The target was an HPF/RaiA family ribosome-associated protein from Chitinophagaceae.

Target sequence: MNIEFQTPYKKVPEKLISLIRNEILEFSHLNKKISKAEVHMREDKDVIMGENIICDIWLTAHGDNIHIHSRAENFELSAKEAIKDLRKKVRQLLKKQSEKISA

Starting nanobody sequence: QVQLVESGGGMVQPGGSLRLSCAASGFTFSSSLMSWVRRAPGKGPEWVSTITPLYGLTSYADSVKGRFTISRDNAKNTLYLQMNSLKPEDTALYYCARDDYGFGLSGSSHWGQGTQVTVSS

Computed backbone of the complex, before any changes:
Amino acid sequence: MNIEFQTPYKKVPEKLISLIRNEILEFSHLNKKISKAEVHMREDKDVIMGENIICDIWLTAHGDNIHIHSRAENFELSAKEAIKDLRKKVRQLLKKQSEKISA
Amino acid sequence: QVQLVESGGGMVQPGGSLRLSCAASGFTFSSSLMSWVRRAPGKGPEWVSTITPLYGLTSYADSVKGRFTISRDNAKNTLYLQMNSLKPEDTALYYCARDDYGFGLSGSSHWGQGTQVTVSS
Repeated sequence: MNIEFQTPYKKVPEKLISLIRNEILEFSHLNKKISKAEVHMREDKDVIMGENIICDIWLTAHGDNIHIHSRAENFELSAKEAIKDLRKKVRQLLKKQSEKISA
Repeated sequence: QVQLVESGGGMVQPGGSLRLSCAASGFTFSSSLMSWVRRAPGKGPEWVSTITPLYGLTSYADSVKGRFTISRDNAKNTLYLQMNSLKPEDTALYYCARDDYGFGLSGSSHWGQGTQVTVSS
């Protein structure tokens, strides 16, 4: 399982990066098809007030790509929202796999 | 200075295929999120697809999923869009974009001049 981060210099605490990494690794254990992920966090300088912090998570499982895009007012909230949405998408993937086996 | 030059557009019949290319210079292509954006006649810009710099992980608009394939060659600083099973509604000016804030549509995104794709009915 390969996970790469691209984040603004010194603006994202290592504790938050570890949290995101551990959540993605947990999904990898639950779905053995997950192999690669890229996490991109950044500030949208076009937004002066409000939800200007972006967290994008891409991952692949055997050629199937999942992309989560979230916005929030800070890095922690944007990451938490992205993880919440990722968990929902992983549950959808697992449900589809069960349906294929049953067909 | 950032330069993005699209090519490979043209006229095709419905069901046909085209491959678009985008030559990039003036920035670190190999560390940049890259997108394709299109603008159909009389409509605003529409995000088509995005590809990540390290692993080449992709995302697509629902309208093109399964028909279009985005790819990149970091050694050649080139972005590609393979378009299959083309439909009249795919007719648009296609732009290569450096995707700064998601989907290539932000005010800070850099676009090329575009390449015209026309799918005649």

All complexes were modeled, so both the structures and the binding outcomes were predictions rather than measurements.

The first design made S106K in the binder's CDR3, where serine only grazed target Asp46. Predicted affinity was about unchanged, and the starting nanobody remained the running best. Lysine found no steady partner, while binder Ser59 lost a hydrogen bond and Thr58 gained one. Placing a positive charge near an aspartate was apparently not enough to help.

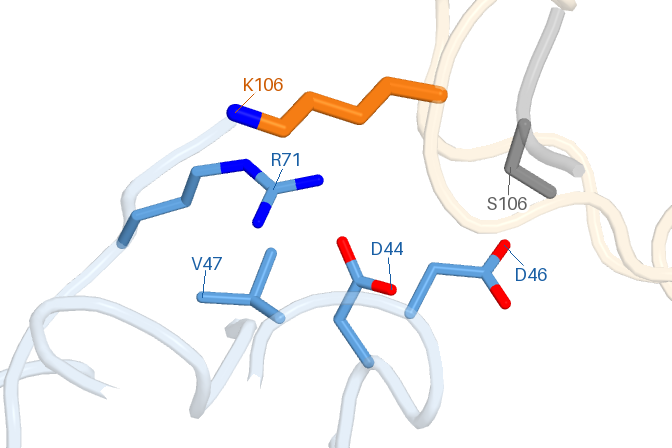
S106K, with the old side chain in gray, the new one in orange, and target Asp44, Asp46, Val47 and Arg71 in blue. In every panel, a dashed line is a polar contact in that particular model; the discussion ignores those that don't recur across predictions.

L57D replaced a CDR2 leucine that lay against target Ala37, Trp58, Leu59 and Thr60. The mutation was predicted to weaken binding greatly. No reliable binding pose emerged, probably because burying a carboxylate on this largely nonpolar patch would strip away its water without compensation.

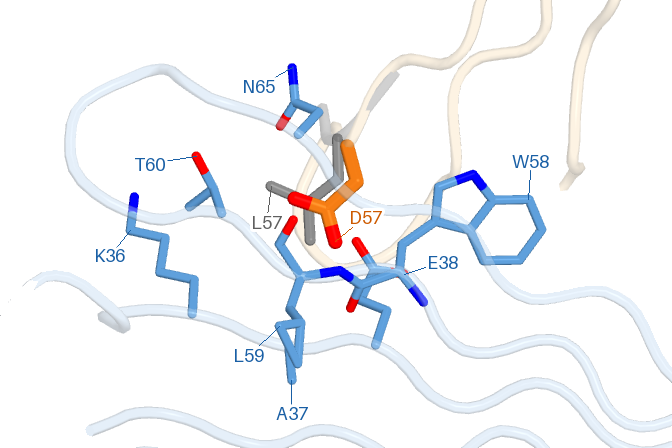
L57D, overlaid on the earlier pose beside target Ala37, Trp58, Leu59 and Thr60.

L54Y changed a CDR2 leucine that touched target Glu4 and Glu38 and hydrogen-bonded to Glu38 through its backbone. Predicted affinity was far lower. The complex could not be modeled with confidence; the larger ring may have been hard to accommodate in this version of the loop.

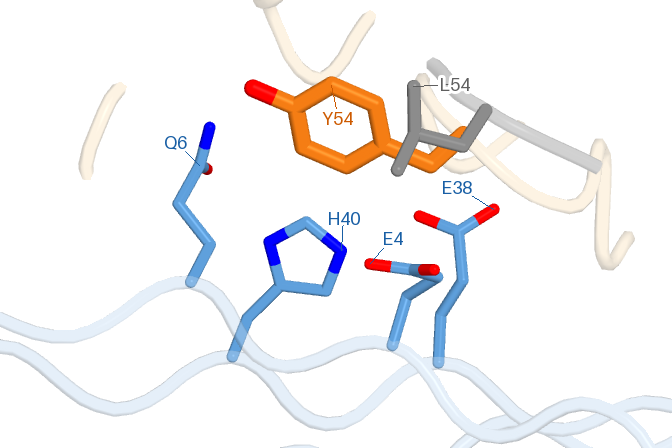
L54Y, overlaid on the earlier pose near target Glu4, Gln6, Glu38 and His40.

The next design combined S31L, Y55W and F103H. The backbone of binder Ser31 had bonded to target Gln6, Tyr55 had covered target Asn2, Glu4 and Lys36 through Glu38, and Phe103 had rested on target His67 and His69. Predicted affinity decreased sharply. No dependable pose was found, and no single mutation could be blamed.

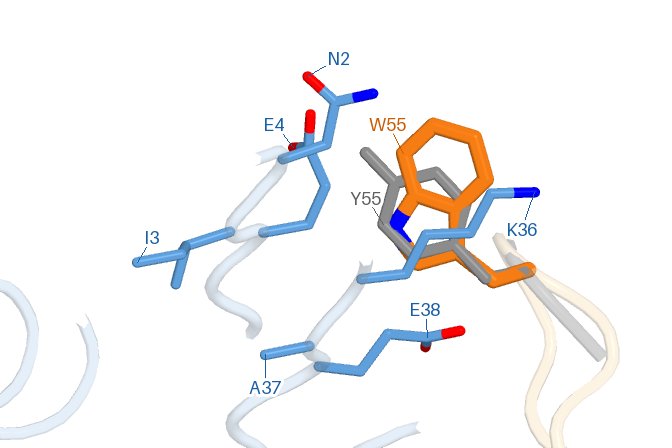
Y55W among target Asn2, Glu4, Lys36, Ala37 and Glu38.

F103Y added a hydroxyl to the CDR3 ring facing target His67 and His69. It was predicted to improve binding, and this design became the running best. Tyrosine touched the same histidines, so the contacts did not explain the gain.

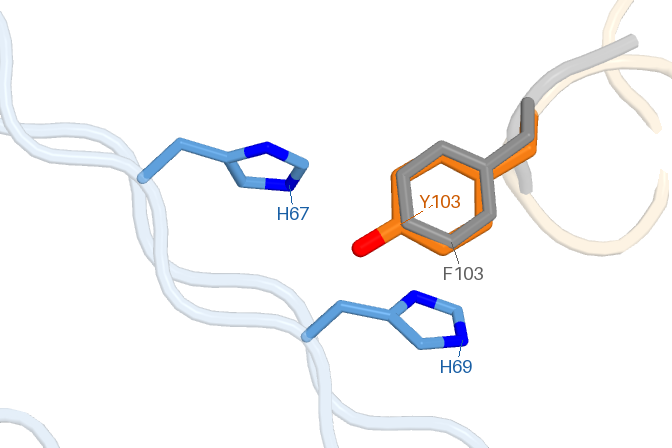
F103Y beside target His67 and His69.

In CDR1, S31T altered the serine whose backbone bonded to target Gln6. Predicted affinity stayed about level, and the mutation was not kept. Threonine preserved that bond, as might be expected of a main-chain interaction, although binder Gly107 lost its bond to target Asp46.

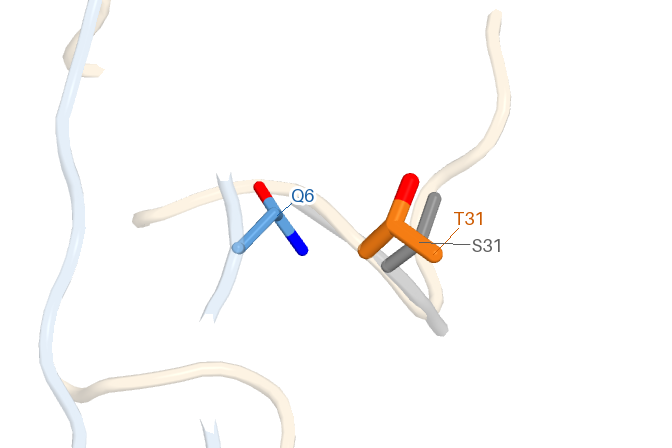
S31T next to target Gln6.

T52Y, L54Y and G102W came together. Binder Thr52 had bonded to target Glu38 and touched Trp58, Leu54 had met target Glu4 and Glu38, and Gly102 had brushed target Arg42 and His69. The combination was predicted to impair binding severely. It gave no trustworthy pose, perhaps because the added aromatic bulk crowded the interface.

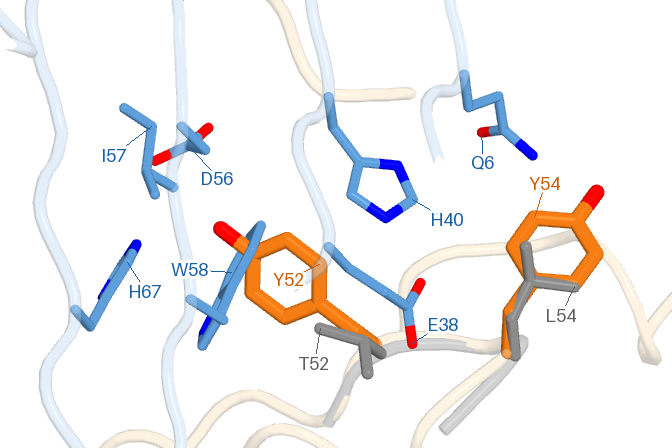
L54Y and T52Y, overlaid on the earlier pose near target Gln6, Glu38, His40 and Trp58.

Y55K exchanged the binder tyrosine lying across target Asn2, Glu4, Lys36, Ala37 and Glu38. Predicted affinity decreased steeply, and the binder could not be placed reliably. Despite the nearby glutamates, lysine may have lost the ring's packing while bringing a like charge close to target Lys36.

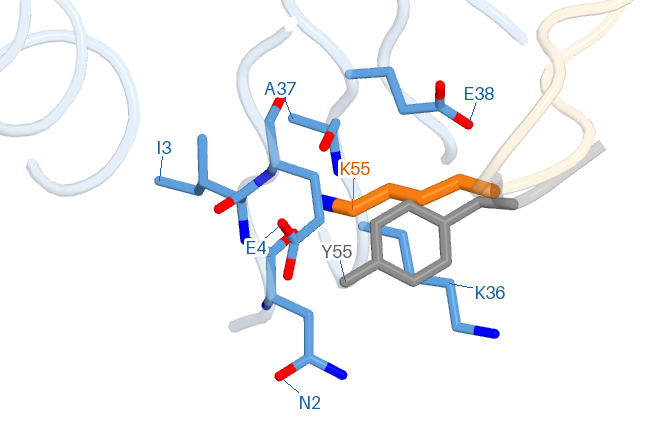
Y55K, overlaid on the earlier pose among target Asn2, Glu4, Lys36 and Glu38.

S59N enlarged a CDR2 serine that hydrogen-bonded to target Trp58 and His67. Predicted affinity was lower. Asparagine still touched Trp58 but made neither bond, suggesting that the short hydroxyl suited the spacing better than an amide.

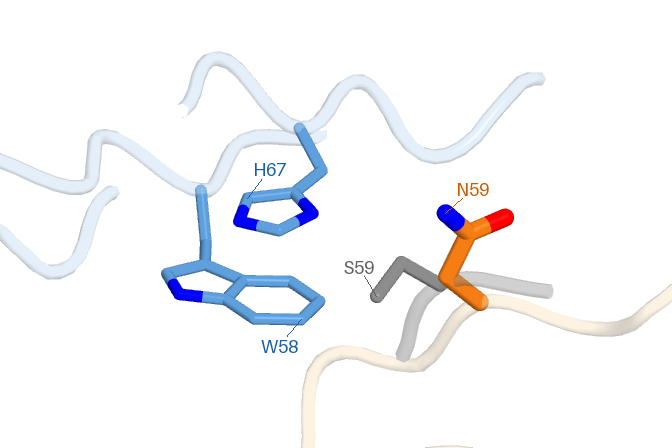
S59N with target Trp58 and His67.

Y55Q put glutamine in place of the binder tyrosine spanning target Asn2, Glu4 and Lys36 through Glu38. Predicted affinity increased greatly, and the mutation joined F103Y in the running best. Glutamine retained contact with Glu4 and Lys36, kept the backbone bond to Glu38, and added a hydrogen bond to the backbone of Ala37. A flexible, neutral amide probably matched this strand's polar groups better than a ring did.

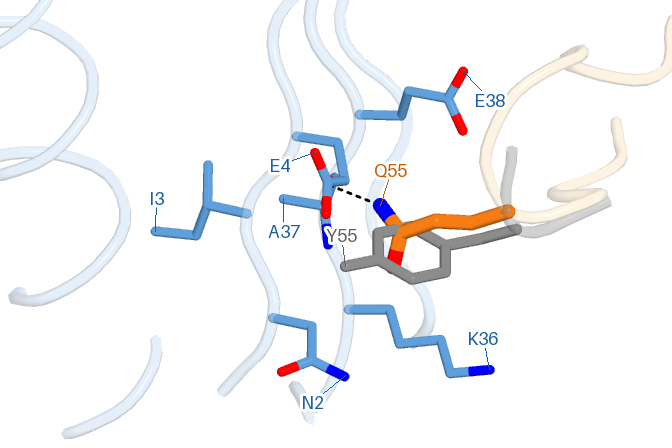
Y55Q among target Asn2, Glu4, Lys36, Ala37 and Glu38.

Another design carried Q55Y, L57F and S108R. Binder Gln55 had bonded to target Ala37, Leu57 had sat against target Lys36, Ala37 and Trp58, and Ser108 had bonded to target Asp46. Predicted affinity was much lower. Phe57 touched more of the target, but Tyr55 lacked the Ala37 bond and Arg108 had no steady partner. Binder Thr58 and Ser59 also lost bonds, so broader packing apparently could not offset the polar losses.

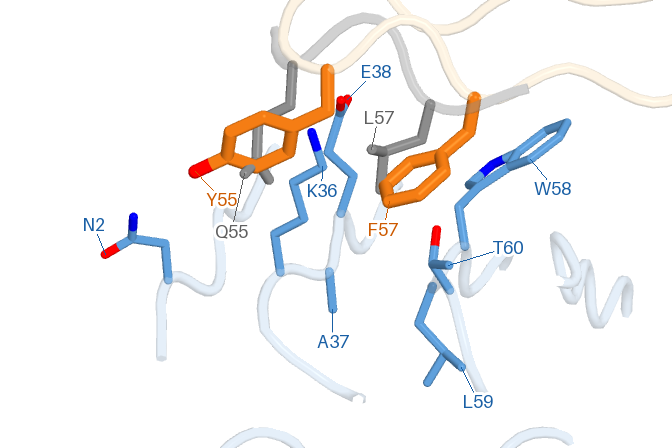
L57F and Q55Y near target Lys36, Ala37, Glu38 and Trp58.

Q55H replaced only the binder glutamine that bonded to the backbone of target Ala37. This was predicted to weaken binding substantially. Histidine touched target Glu4, Lys36 and Glu38 but missed that bond, and binder Ser59 lost its bond to target Trp58. Polarity alone seemed insufficient without glutamine's reach and geometry.

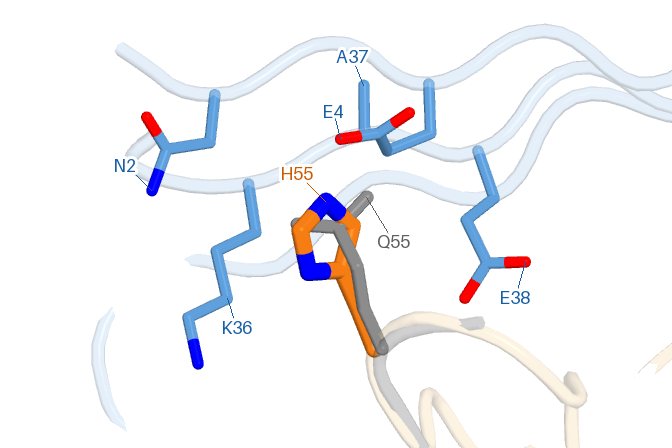
Q55H beside target Glu4, Lys36, Ala37 and Glu38.

T52W changed the CDR2 threonine that bonded to target Glu38 and nestled against Trp58. A large decrease in predicted affinity followed, with no convincing pose. The indole removed a hydroxyl and was probably too big for the site, consistent with the earlier design containing T52Y.

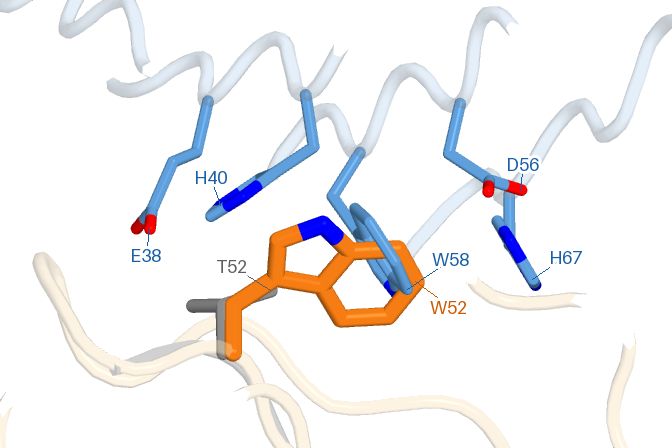
T52W, overlaid on the earlier pose near target Glu38, His40 and Trp58.

L57W, S106F and S108K were tried together. Binder Leu57 had contacted target Lys36, Ala37 and Trp58, and in the running best both serines bonded to target Asp46. The set was predicted to impair binding heavily. Its pose was uncertain, leaving crowding at position 57 and loss of the serine hydroxyls as possible causes.

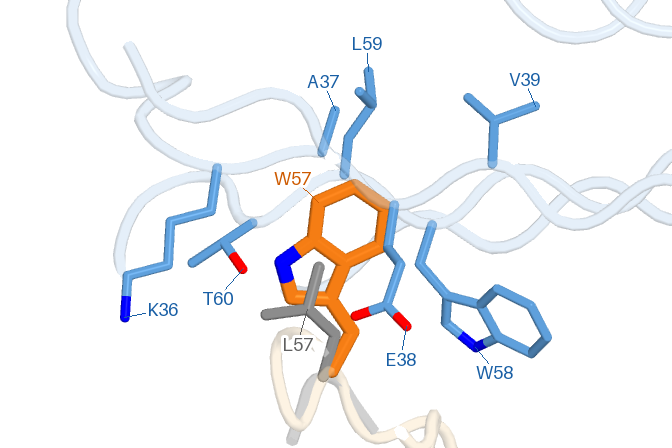
L57W, overlaid on the earlier pose beside target Lys36, Ala37 and Trp58.

L33D substituted a CDR1 leucine that leaned on target His40 and Trp58. Predicted affinity was far lower, and modeling gave no reliable complex. As at binder position 57, a short, charged side chain was probably a poor replacement for hydrocarbon against an aromatic surface.

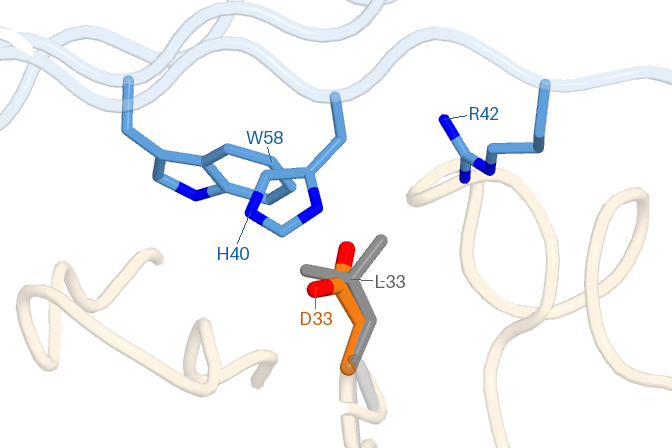
L33D, overlaid on the earlier pose with target His40, Arg42 and Trp58.

The next design combined L54Y, D100L and G107H. Binder Leu54 had touched target Glu4 and Glu38, Asp100 had no steady contact in the running best, and Gly107 only skimmed target Asp46. Together they were predicted to strengthen binding, and all three entered the running best. Tyr54 extended to target Gln6 and His40, hydrogen-bonding to Gln6, while the Leu100 backbone bonded to target Arg42 and His107 remained peripheral. Binder Gln55 also gained a bond to the backbone of target Asn2. Both earlier designs with Tyr54 had tyrosine at 55, so the slimmer glutamine may have made room, but the contribution of L54Y could not be separated from those of its companions.

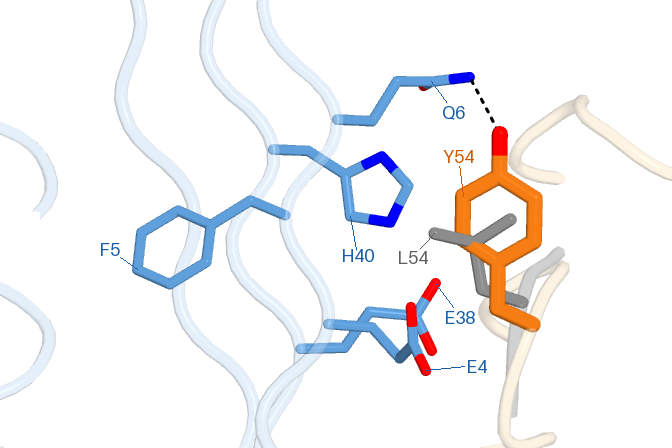
L54Y among target Glu4, Gln6, Glu38 and His40.

Q55Y, L57F and Y101L followed. Binder Gln55 had bonded to target Asn2 and Ala37, and Leu57 had met target Lys36, Ala37 and Trp58. Binder Tyr101 had lain against target Asp44, Asp46 and Ile54, with hydrogen bonds to Lys45 and Arg71. Predicted affinity decreased greatly. No pose was well supported, possibly because contacts in CDR2 and CDR3 were disturbed at once.

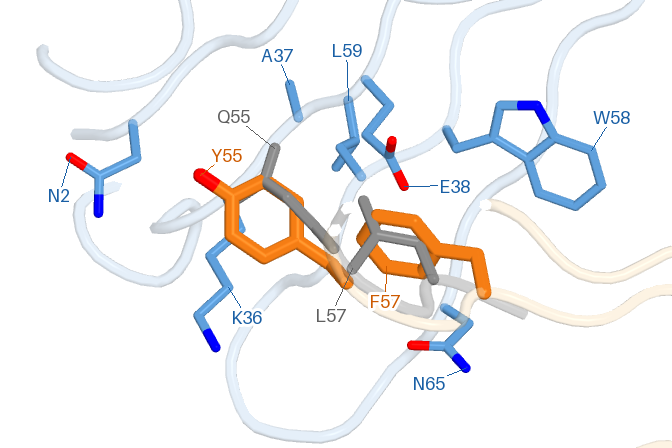
Q55Y and L57F beside target Asn2, Lys36, Ala37 and Trp58.

L57F, Y101V and Y103F changed the binder residues facing, respectively, target Trp58, the target loop from Asp44 to Asp46, and target His67 and His69. This design was predicted to weaken binding markedly. Phe57 spread over more of the target, but Val101 lost the tyrosine's hydrogen bonds and Phe103 lost contact with His67. Those CDR3 losses may have mattered, although a poor fit of Phe57 could not be excluded.

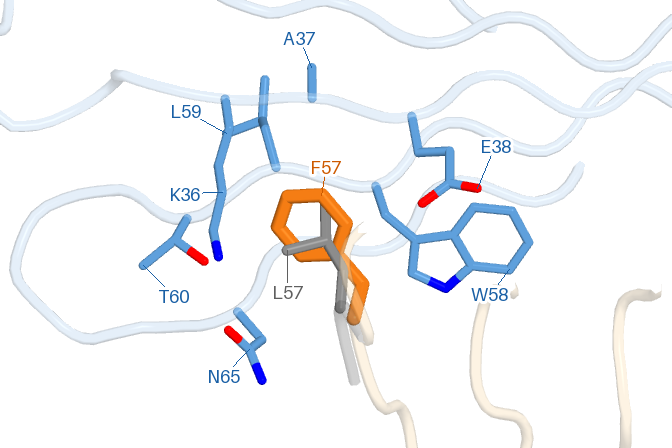
L57F near target Lys36, Ala37, Glu38, Trp58 and Leu59.

The best design overall carried L54Y, Y55Q, D100L, F103Y and G107H. Its predicted affinity was far higher than that of the starting nanobody, and its interface was modeled with confidence.

Final sequence: QVQLVESGGGMVQPGGSLRLSCAASGFTFSSSLMSWVRRAPGKGPEWVSTITPYQGLTSYADSVKGRFTISRDNAKNTLYLQMNSLKPEDTALYYCARDLYGYGLSHSSHWGQGTQVTVSS

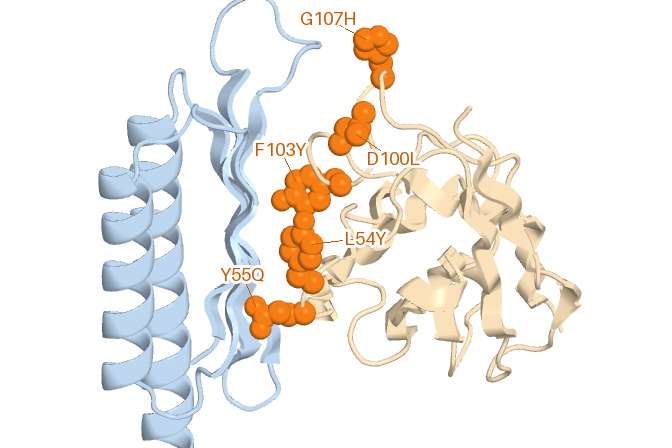
The whole final complex, with the target in pale blue, the binder in pale orange, and side chains that differ from the start as orange spheres.

The predictions favored a binder whose CDR2 fitted closely against the target's strands. At binder position 55 they preferred glutamine, which reached the target backbone, over tyrosine, histidine or lysine. They favored leucines at 33 and 57 against target Trp58, and small hydroxyl side chains at 52 and 59 for bonding to target Glu38, Trp58 and His67. Tyrosine at 54 was favored only alongside binder Gln55, Leu100 and His107. In CDR3, tyrosine was preferred to phenylalanine at 103, while Tyr101 and Ser108 held the target loop around Asp46, though both were changed only in combinations. The predictions argued against aspartate at 33 or 57, tryptophan at 52 and, less directly, aromatic rings at 57. Added bulk was disfavored when it came with the loss of well-placed hydrogen bonds.